Shaping a minibinder against a phage head morphogenesis domain-containing protein

How does a small protein cover greasy side chains while accommodating the polar and charged groups among them? That is the problem posed by this site on a phage head morphogenesis domain-containing protein, where aromatic and aliphatic residues share the surface with glutamates, asparagines and serines.

Target sequence: MADEIHALGKNEIQDIDYETYFGEMDLSDEEKEDRKKLAEKFEKIFVMLFALLSGKEETEITTITKEFIIRYESIATQYCKAKKTPSYITDYARYIVNEVVDATTQNTEVEYFTSQKRAKNVAANEANAVGNYRLQTEMVKQGYKTKEWRSKEDSHVRPTHAEVDRKRINIFEPFEVGNSLMMFPKDHSLGAEVKEISNCRCSVKYYK

Starting binder sequence: MLYYVLALPKDATEEAKKEFKKIVEELAKEGLGKIYVGNKSGRMFAVDMAEENEKILEEWKKEGKIAGMFFFDAEEQ

The predicted pose of the binder on its target:
């Protein structure tokens, strides 16, 4: 969320069109479509969340936060086609909804932080975070053996991600991204630094 | 097969890495887990832990001995 203030100050935040945003990623057509639908569901809850947070006391914010952790979990669990919510999703939902709430309530004077534009940006990022998790778990179940980090390979890719680009490793091992360990892009379960997670559009290719 | 990838904190000393490796190896000898994959940085271990031993992993996380863990169900290699 500190990255949002920095990006806003640099006028680097663009209106997201999901078709274009996911279409530019190195993913199958099916995965692109699935992530677009997921982002649409996340956008709806973030629009509601931003509307509810305006002018609220700390106790009300806590109650709202707990409700939206549940909403996030439900959407993500359904997307993962899981009968029981994975602990990964529970932990991530708690982490990210709190981060989004904190950034919103600390920046109420800045119109962007309650805008539809922000809801789309957050939703797209969350669709990638959850999508990368589902893909990893599905590829393991299907017997894939190795995986390869795929960046956009443009001038905006951060150096640590450029260094790991095209690296192929065992599917059960995390990537080493700078000083961080990640099973896939945007994975924070292994204590990765926020600077390696935020606004990452990298993807993973899996091989048998 | 059920297993976890464990990550030591990024600031773990070489002594801490060696000590943690010994702990995991001793657990494997006692039948409480298996070392599945290690990495050359010394910060990550893949362990096959029985479900009743998951509390050990949570305690390690709370104590700061590991930065985190990733769980997944995988076929044995």
């Amino acid at each position: 969320m500190a990255d949002e203030i920095h990006a806003l100050g640099k006028n680097e935040i663009q209106d997201i069109d999901y078709e274009t945003y996911f279409g530019e990623m190195d993913l199958s057509d099916e995965e692109k479509e699935d992530r677009k639908k997921l982002a649409e569901k996340f956008e709806k809850i973030f629009v509601m969340l931003f509307a509810l947070l305006s002018g609220k006391e700390e106790t009300e914010i806590t109650t709202i936060t707990k409700e939206f952790i549940i909403r996030y979990e439900s959407i993500a669990t359904q997307y993962c086609k899981a009968k029981k919510t994975p602990s990964y999703i529970t932990d991530y939902a708690r982490y990210i909804v709190n981060e989004v709430v904190d950034a919103t309530t600390q920046n109420t004077e800045v119109e962007y932080f309650t805008s539809q534009k922000r809801a789309k940006n957050v939703a797209a990022n969350e669709a990638n975070a959850v999508g990368n998790y589902r893909l990893q778990t599905e590829m393991v179940k299907q017997g894939y053996k190795t995986k390869e980090w795929r960046s956009k390979e443009d001038s905006h890719v951060r150096p640590t991600h450029a260094e790991v680009d095209r690296k192929r490793i065992n599917i059960f091992e995390p990537f080493e991204v700078g000083n961080s360990l990640m099973m896939f892009p945007k994975d924070h379960s292994l204590g990765a630094e926020v600077k390696e997670i935020s606004n990452c559009r990298c993807s993973v290719k899996y091989y048998k | 097969m059920l297993y976890y990838v464990l990550a030591l904190p990024k600031d773990a000393t070489e002594e801490a890495k060696k000590e943690f490796k010994k702990i995991v190896e001793e657990l494997a000898k006692e039948g409480l887990g298996k070392i599945y994959v290690g990495n050359k940085s010394g910060r990550m271990f893949a362990v096959d832990m029985a479900e009743e031993n998951e509390k050990i992993l949570e305690e390690w996380k709370k104590e700061g001995k590991i930065a985190g863990m990733f769980f997944f169900d995988a076929e044995e290699q």

The binder has 77 residues and meets the site mainly with its strands. Every residue numbered above 77 here belongs to the target. All structures and effects on binding are computed estimates, presumably reasonable but not measured. Each variant is made from, and compared with, the best design so far, called the reference.

Q: Binder Phe70, in the fourth strand, lies against target Tyr88, Tyr133, Met183 and Phe184, while terminal Gln77 has no lasting contact. What does F70P+Q77E do?

A: It is predicted to weaken binding and is dropped. No reliable pose emerges, perhaps because proline, lacking a backbone NH, disrupts the strand.

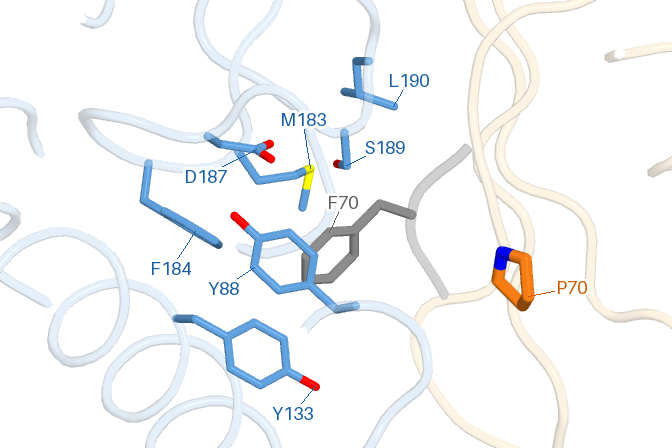
F70P laid onto the earlier pose near target Tyr88, Tyr133, Met183 and Phe184, with the old side chain gray, the new orange and the target blue. These views use one predicted model apiece and draw its polar contacts as dashes; a bond that most other predictions lack is treated as absent in the text.

Q: Next along the strand, Phe71 makes no steady contact with the target. Does F71A matter?

A: The variant ranks higher and becomes the reference. Ala71 has no steady partner either, so the contacts do not explain the gain.

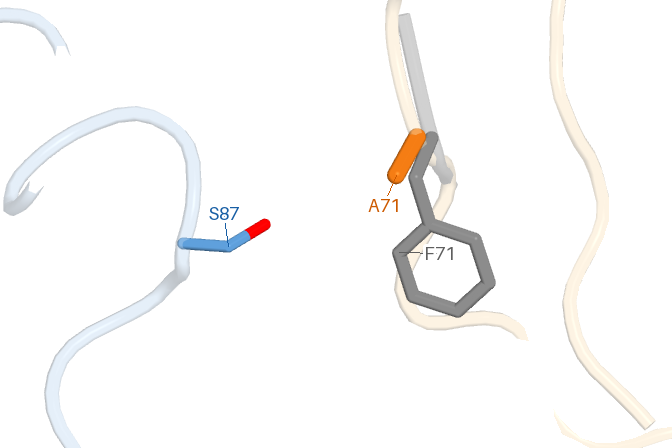
F71A beside target Ser87.

Q: Met44, in the third strand, rests on target Glu173 and Pro174, and Gly68, in the fourth, grazes Ser189 and Leu190. How does M44A+G68H fare?

A: Predicted binding is far stronger, and both replacements stay. Ala44 keeps Pro174, and His68 covers Leu190 and Gly191. The binder shifts, bringing Tyr36 and Val37 onto target Phe172 and giving up a backbone hydrogen bond between Met69 and Ser189. Less bulk in one place and more in another may improve the seating, though neither replacement is tested alone.

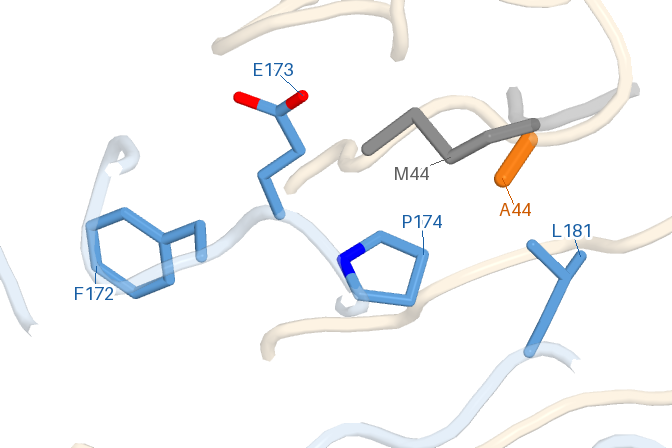
M44A with target Phe172, Glu173, Pro174 and Leu181.

Q: Loop residue Lys10 forms a salt bridge with target Glu193, and Phe70 still occupies the largely aromatic patch around Tyr88. What about K10R+F70N?

A: This pair is predicted to bind better and is kept. Arg10 lies against Asn179 and Glu193, Asn70 hydrogen-bonds to Ser189, and binder Tyr3 gains a hydrogen bond to Gln136. Binder Phe72 leaves Val140 and now occupies the aromatic patch, which may make the ring at position 70 dispensable.

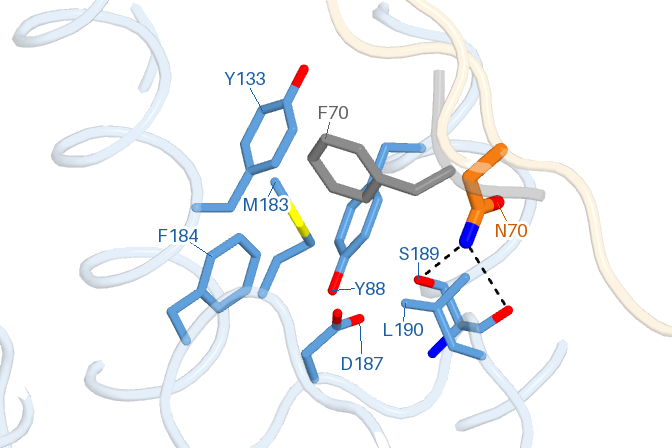
F70N with target Tyr88, Tyr133, Phe184 and Ser189.

Q: Phe72 now touches target Tyr88, Tyr133, Met183 and Phe184. What follows from F72E?

A: Predicted binding is about the same, and the reference stands. Glu72 keeps only Tyr133 but hydrogen-bonds to it, and binder Lys40 gains a backbone hydrogen bond to Glu176. These polar gains may offset the lost packing.

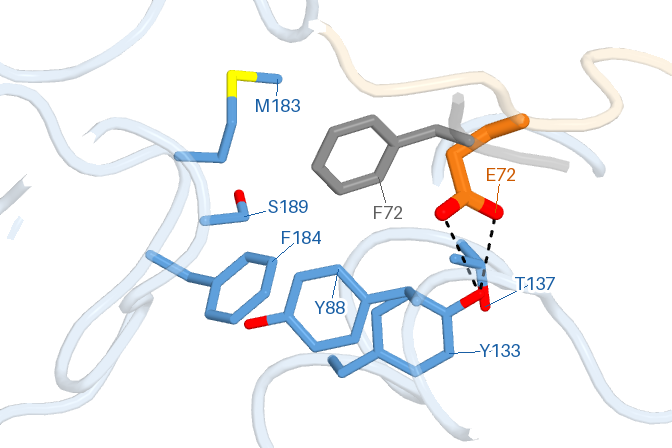
F72E with target Tyr88, Tyr133, Met183 and Phe184.

Q: Loop residue Arg43 hydrogen-bonds to the backbone of target Asn179 and leans on Leu181, while Ala74, in the fourth strand, brushes Val140 and Lys141. Where does R43Y+A74D rank?

A: It ranks lower and is set aside. Tyr43 hardly reaches Leu181, and Asp74 meets Thr137 and Lys141. Losing arginine's hydrogen bond is a plausible cost, although the aspartate may contribute.

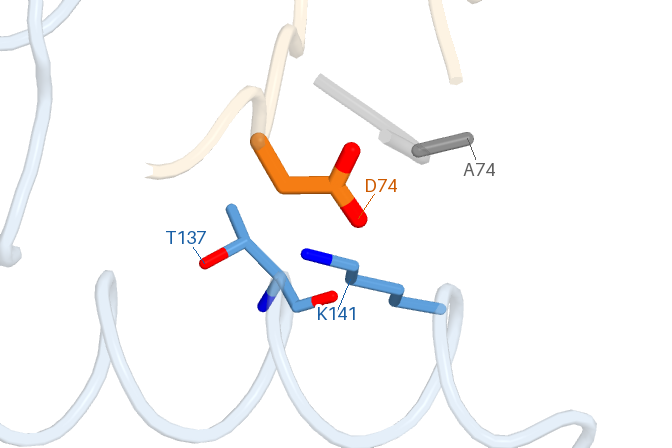
A74D near target Thr137 and Lys141, with the old binder laid onto the new pose.

Q: Leu2, in the first strand, has no regular target partner, and Tyr36, in the second, sits on Phe172. What does L2R+Y36L do?

A: It is expected to help, and both replacements carry forward. Leu36 holds Phe172, Arg2 just reaches Ser87, binder Met1 joins Phe172, and Ala74 settles against Val140 and Lys141. Leucine may fit the target ring more comfortably, but its share cannot be separated from arginine's.

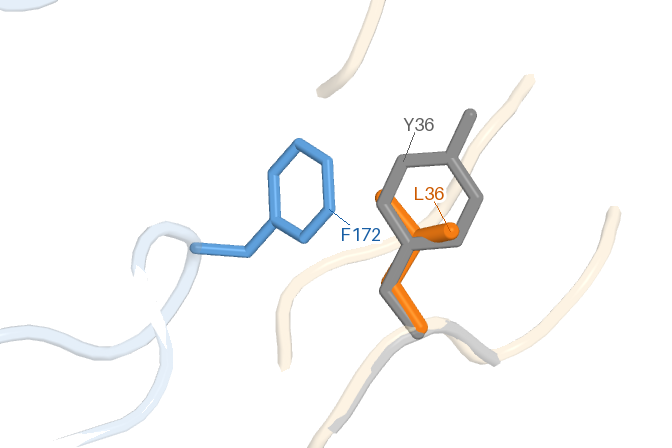
Y36L beside target Phe172.

Q: Arg2 skims target Ser87, and Arg43 still engages Asn179 and Leu181. How does R2Q+R43W compare?

A: Predicted binding is weaker, so both arginines remain. Gln2 has no steady contact, and Trp43 spreads over Asn179, Ser180 and Leu181 without the backbone hydrogen bond. As with tyrosine, a ring seems a poor substitute for that bond.

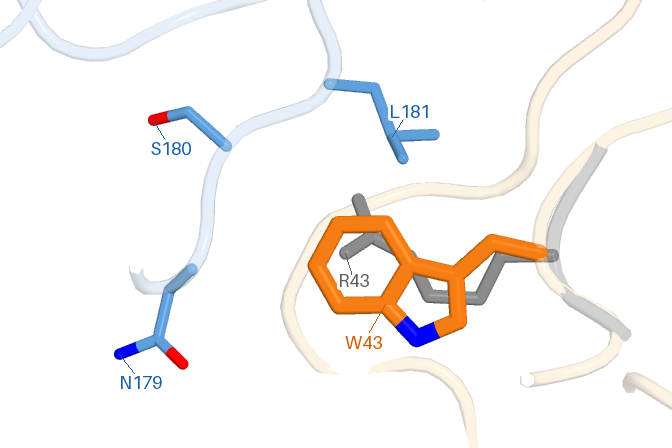
R43W with target Asn179, Ser180 and Leu181.

Q: Val5, in the first strand, contacts target Met183 and Leu190, and Val37, in the second, contacts Asn170, Phe172 and Glu173. What happens with V5Y+V37D?

A: The variant is predicted to bind far worse and is discarded. It has no dependable pose. Tyrosine may crowd the interface, and aspartate may be repelled by Glu173; either could be responsible.

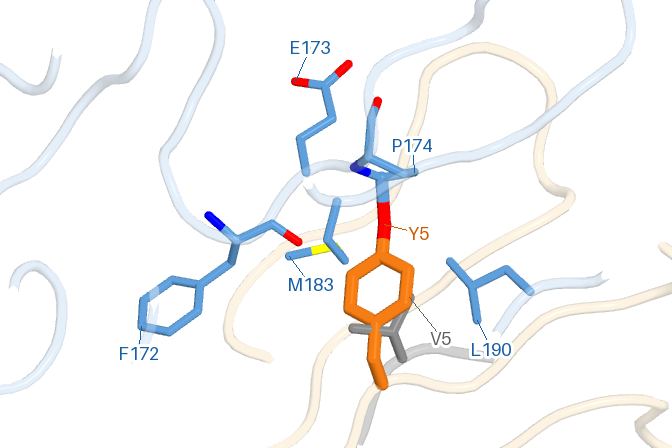
V5Y with target Pro174, Met183 and Leu190.

Q: Loop residue Asn39 touches target Glu173 and hydrogen-bonds to Glu176, while Ala74 rests on Val140 and Lys141. What is the effect of N39I+A74L?

A: It is expected to hurt and is not kept. Ile39 touches Glu173, Pro174 and Glu176, and Leu74 adds Thr137, but the hydrogen bonds from binder positions 39 and 41 to Glu176 vanish. Nonpolar contact probably cannot repay a carboxylate for its lost partners.

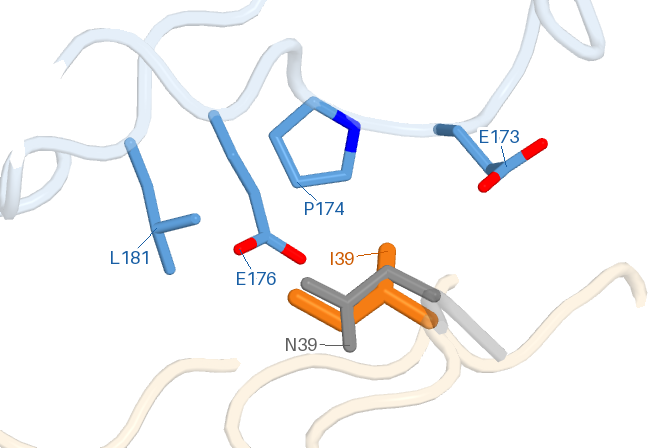
N39I with target Glu173, Pro174 and Glu176.

Q: In the first strand, Met1 lies on target Phe172 and Ala7 on Leu190. How does M1L+A7Y do?

A: It ranks far lower, leaving the reference unchanged. Leu1 retains Phe172, and Tyr7 touches Ser189 and Leu190, hydrogen-bonding to the Ser189 backbone. Binder His68 loses Leu190, however, suggesting that the large ring displaces a useful neighbour.

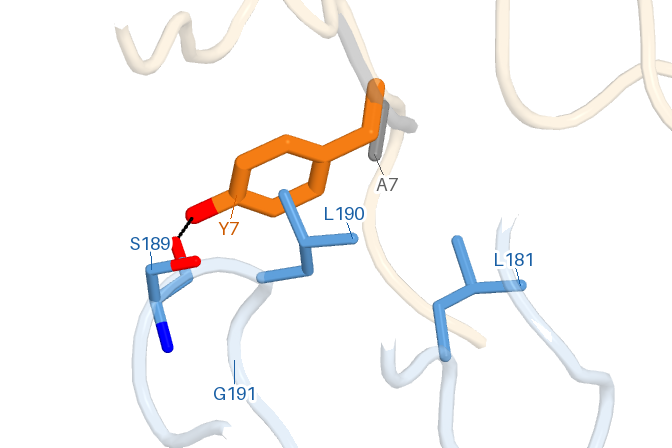
A7Y with target Ser189, Leu190 and Gly191.

Q: Leu36 sits against target Phe172, and Gln77 only brushes the stretch from Lys81 to Lys84. What comes of L36G+Q77M?

A: The pair is predicted to weaken binding greatly and is dropped. Gly36 loses Phe172, as does Met1, although Met77 reaches it. Glycine likely removes packing and loosens the strand, which a mobile chain end may be unable to make up for.

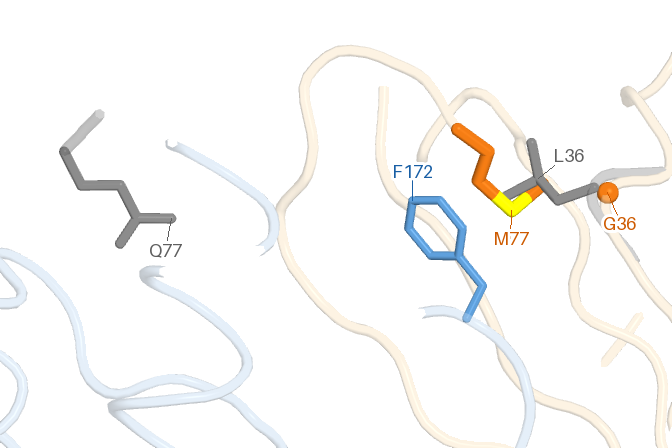
L36G+Q77M around target Phe172, with the old binder laid onto the new pose.

Q: Arg2 lightly touches target Ser87, and Ala71 now grazes Ser87 and Tyr88. What about R2Y+A71R?

A: Predicted binding hardly changes, and the reference stays. Tyr2 finds no steady partner, and Arg71 only skims Ser87, so both positions seem peripheral. The Met1 and Ala74 contacts disappear without evident cost.

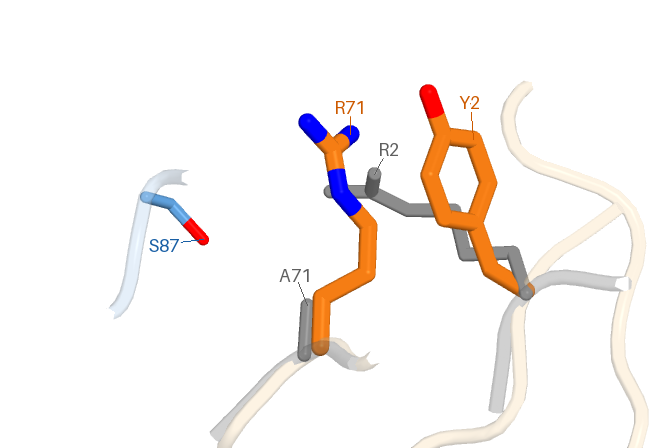
R2Y+A71R near target Ser87.

Q: Arg10 lies against target Asn179 and Glu193, while Asn70 touches Tyr88 and hydrogen-bonds to Ser189. Where does R10K+N70A land?

A: It is predicted to strengthen binding and becomes the reference. Lys10 keeps Asn179 and restores the Glu193 salt bridge, while Ala70 merely brushes Ser189 and Leu190. The charge pair may outweigh the lost hydrogen bond, or alanine may simply fit more easily.

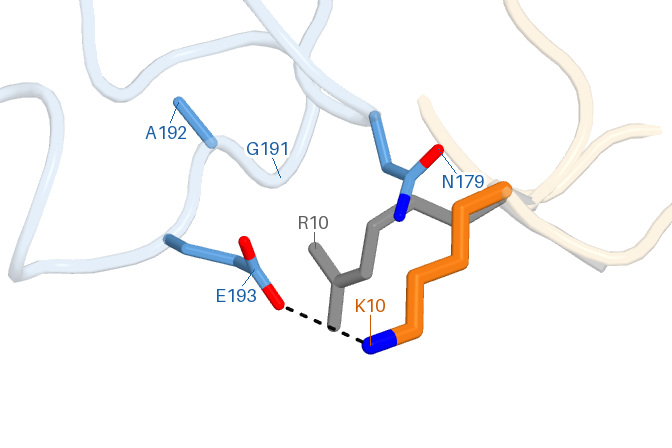
R10K with target Asn179 and Glu193.

Q: Ala7 still rests on target Leu190. What does A7Q do alone?

A: The variant is predicted to bind worse, so alanine stays. Gln7 adds Leu181 and a hydrogen bond to the Leu190 backbone, but binder Ser41 loses its backbone bond to Glu176. The longer side chain may nudge the binder out of place.

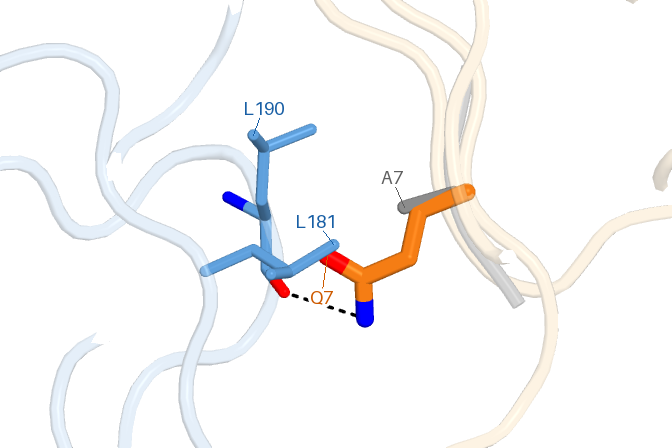
A7Q with target Leu181 and Leu190.

Q: With Ala7 on target Leu190 and Phe72 in the aromatic patch, how does A7E+F72Y fare?

A: It ranks lower and is not adopted. Tyr72 keeps the same partners, Glu7 touches Leu181 and Leu190, and the Ser41 backbone bond is lost again. The resemblance to A7Q points toward position 7, without clearing the tyrosine.

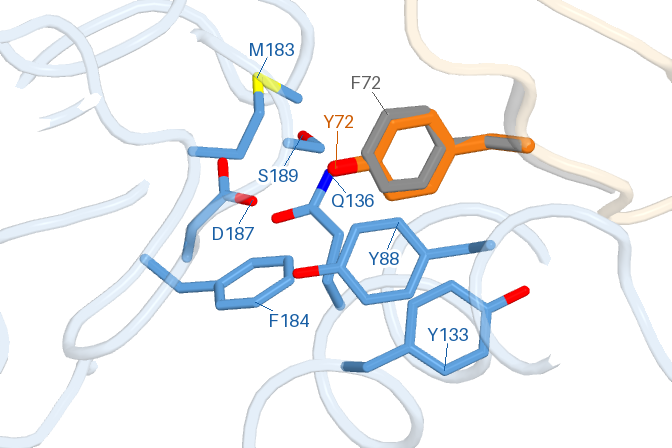
F72Y with target Tyr88, Tyr133, Met183 and Phe184.

The best design overall carries L2R+Y36L+M44A+G68H+F70A+F71A. It is predicted to bind far better than the start, with a confidently modelled interface.

Final binder sequence: MRYYVLALPKDATEEAKKEFKKIVEELAKEGLGKILVGNKSGRAFAVDMAEENEKILEEWKKEGKIAHMAAFDAEEQ

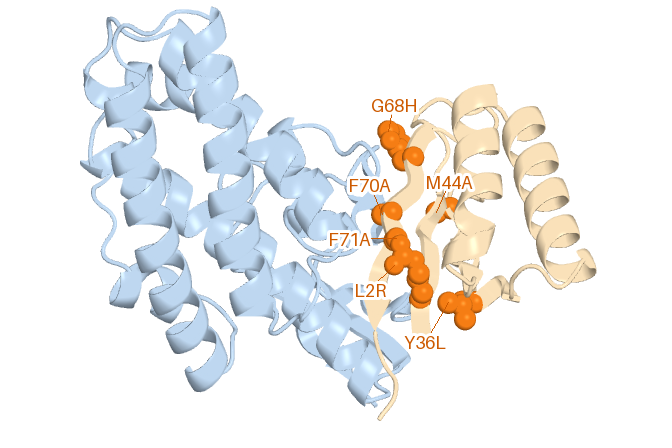
The final complex, with the target pale blue, the binder pale orange and side chains that differ from the start as orange spheres.

What does this target want? The predictions favor compact nonpolar side chains on the binder's strands: Leu36 and Val37 on target Phe172, Ala44 on Pro174, Val5 on Pro174, Met183 and Leu190, and Ala7 on Leu190. His68 covers Leu190 and Gly191. With alanines at 70 and 71, Phe72 fills the aromatic patch, although glutamate there ranks similarly. Around this core they favor matched polar partners: binder Tyr3 with Gln136, Asn39 and Ser41 with Glu176, Arg43 with the Asn179 backbone, and Lys10 with Glu193.

The predictions disfavor larger side chains at binder position 7, even ones that add contacts. On the less certain evidence of paired replacements, they also disfavor proline at 70, glycine at 36, rings at 5 or 43, aspartate at 37, a nonpolar residue at 39, and extra bulk at 74.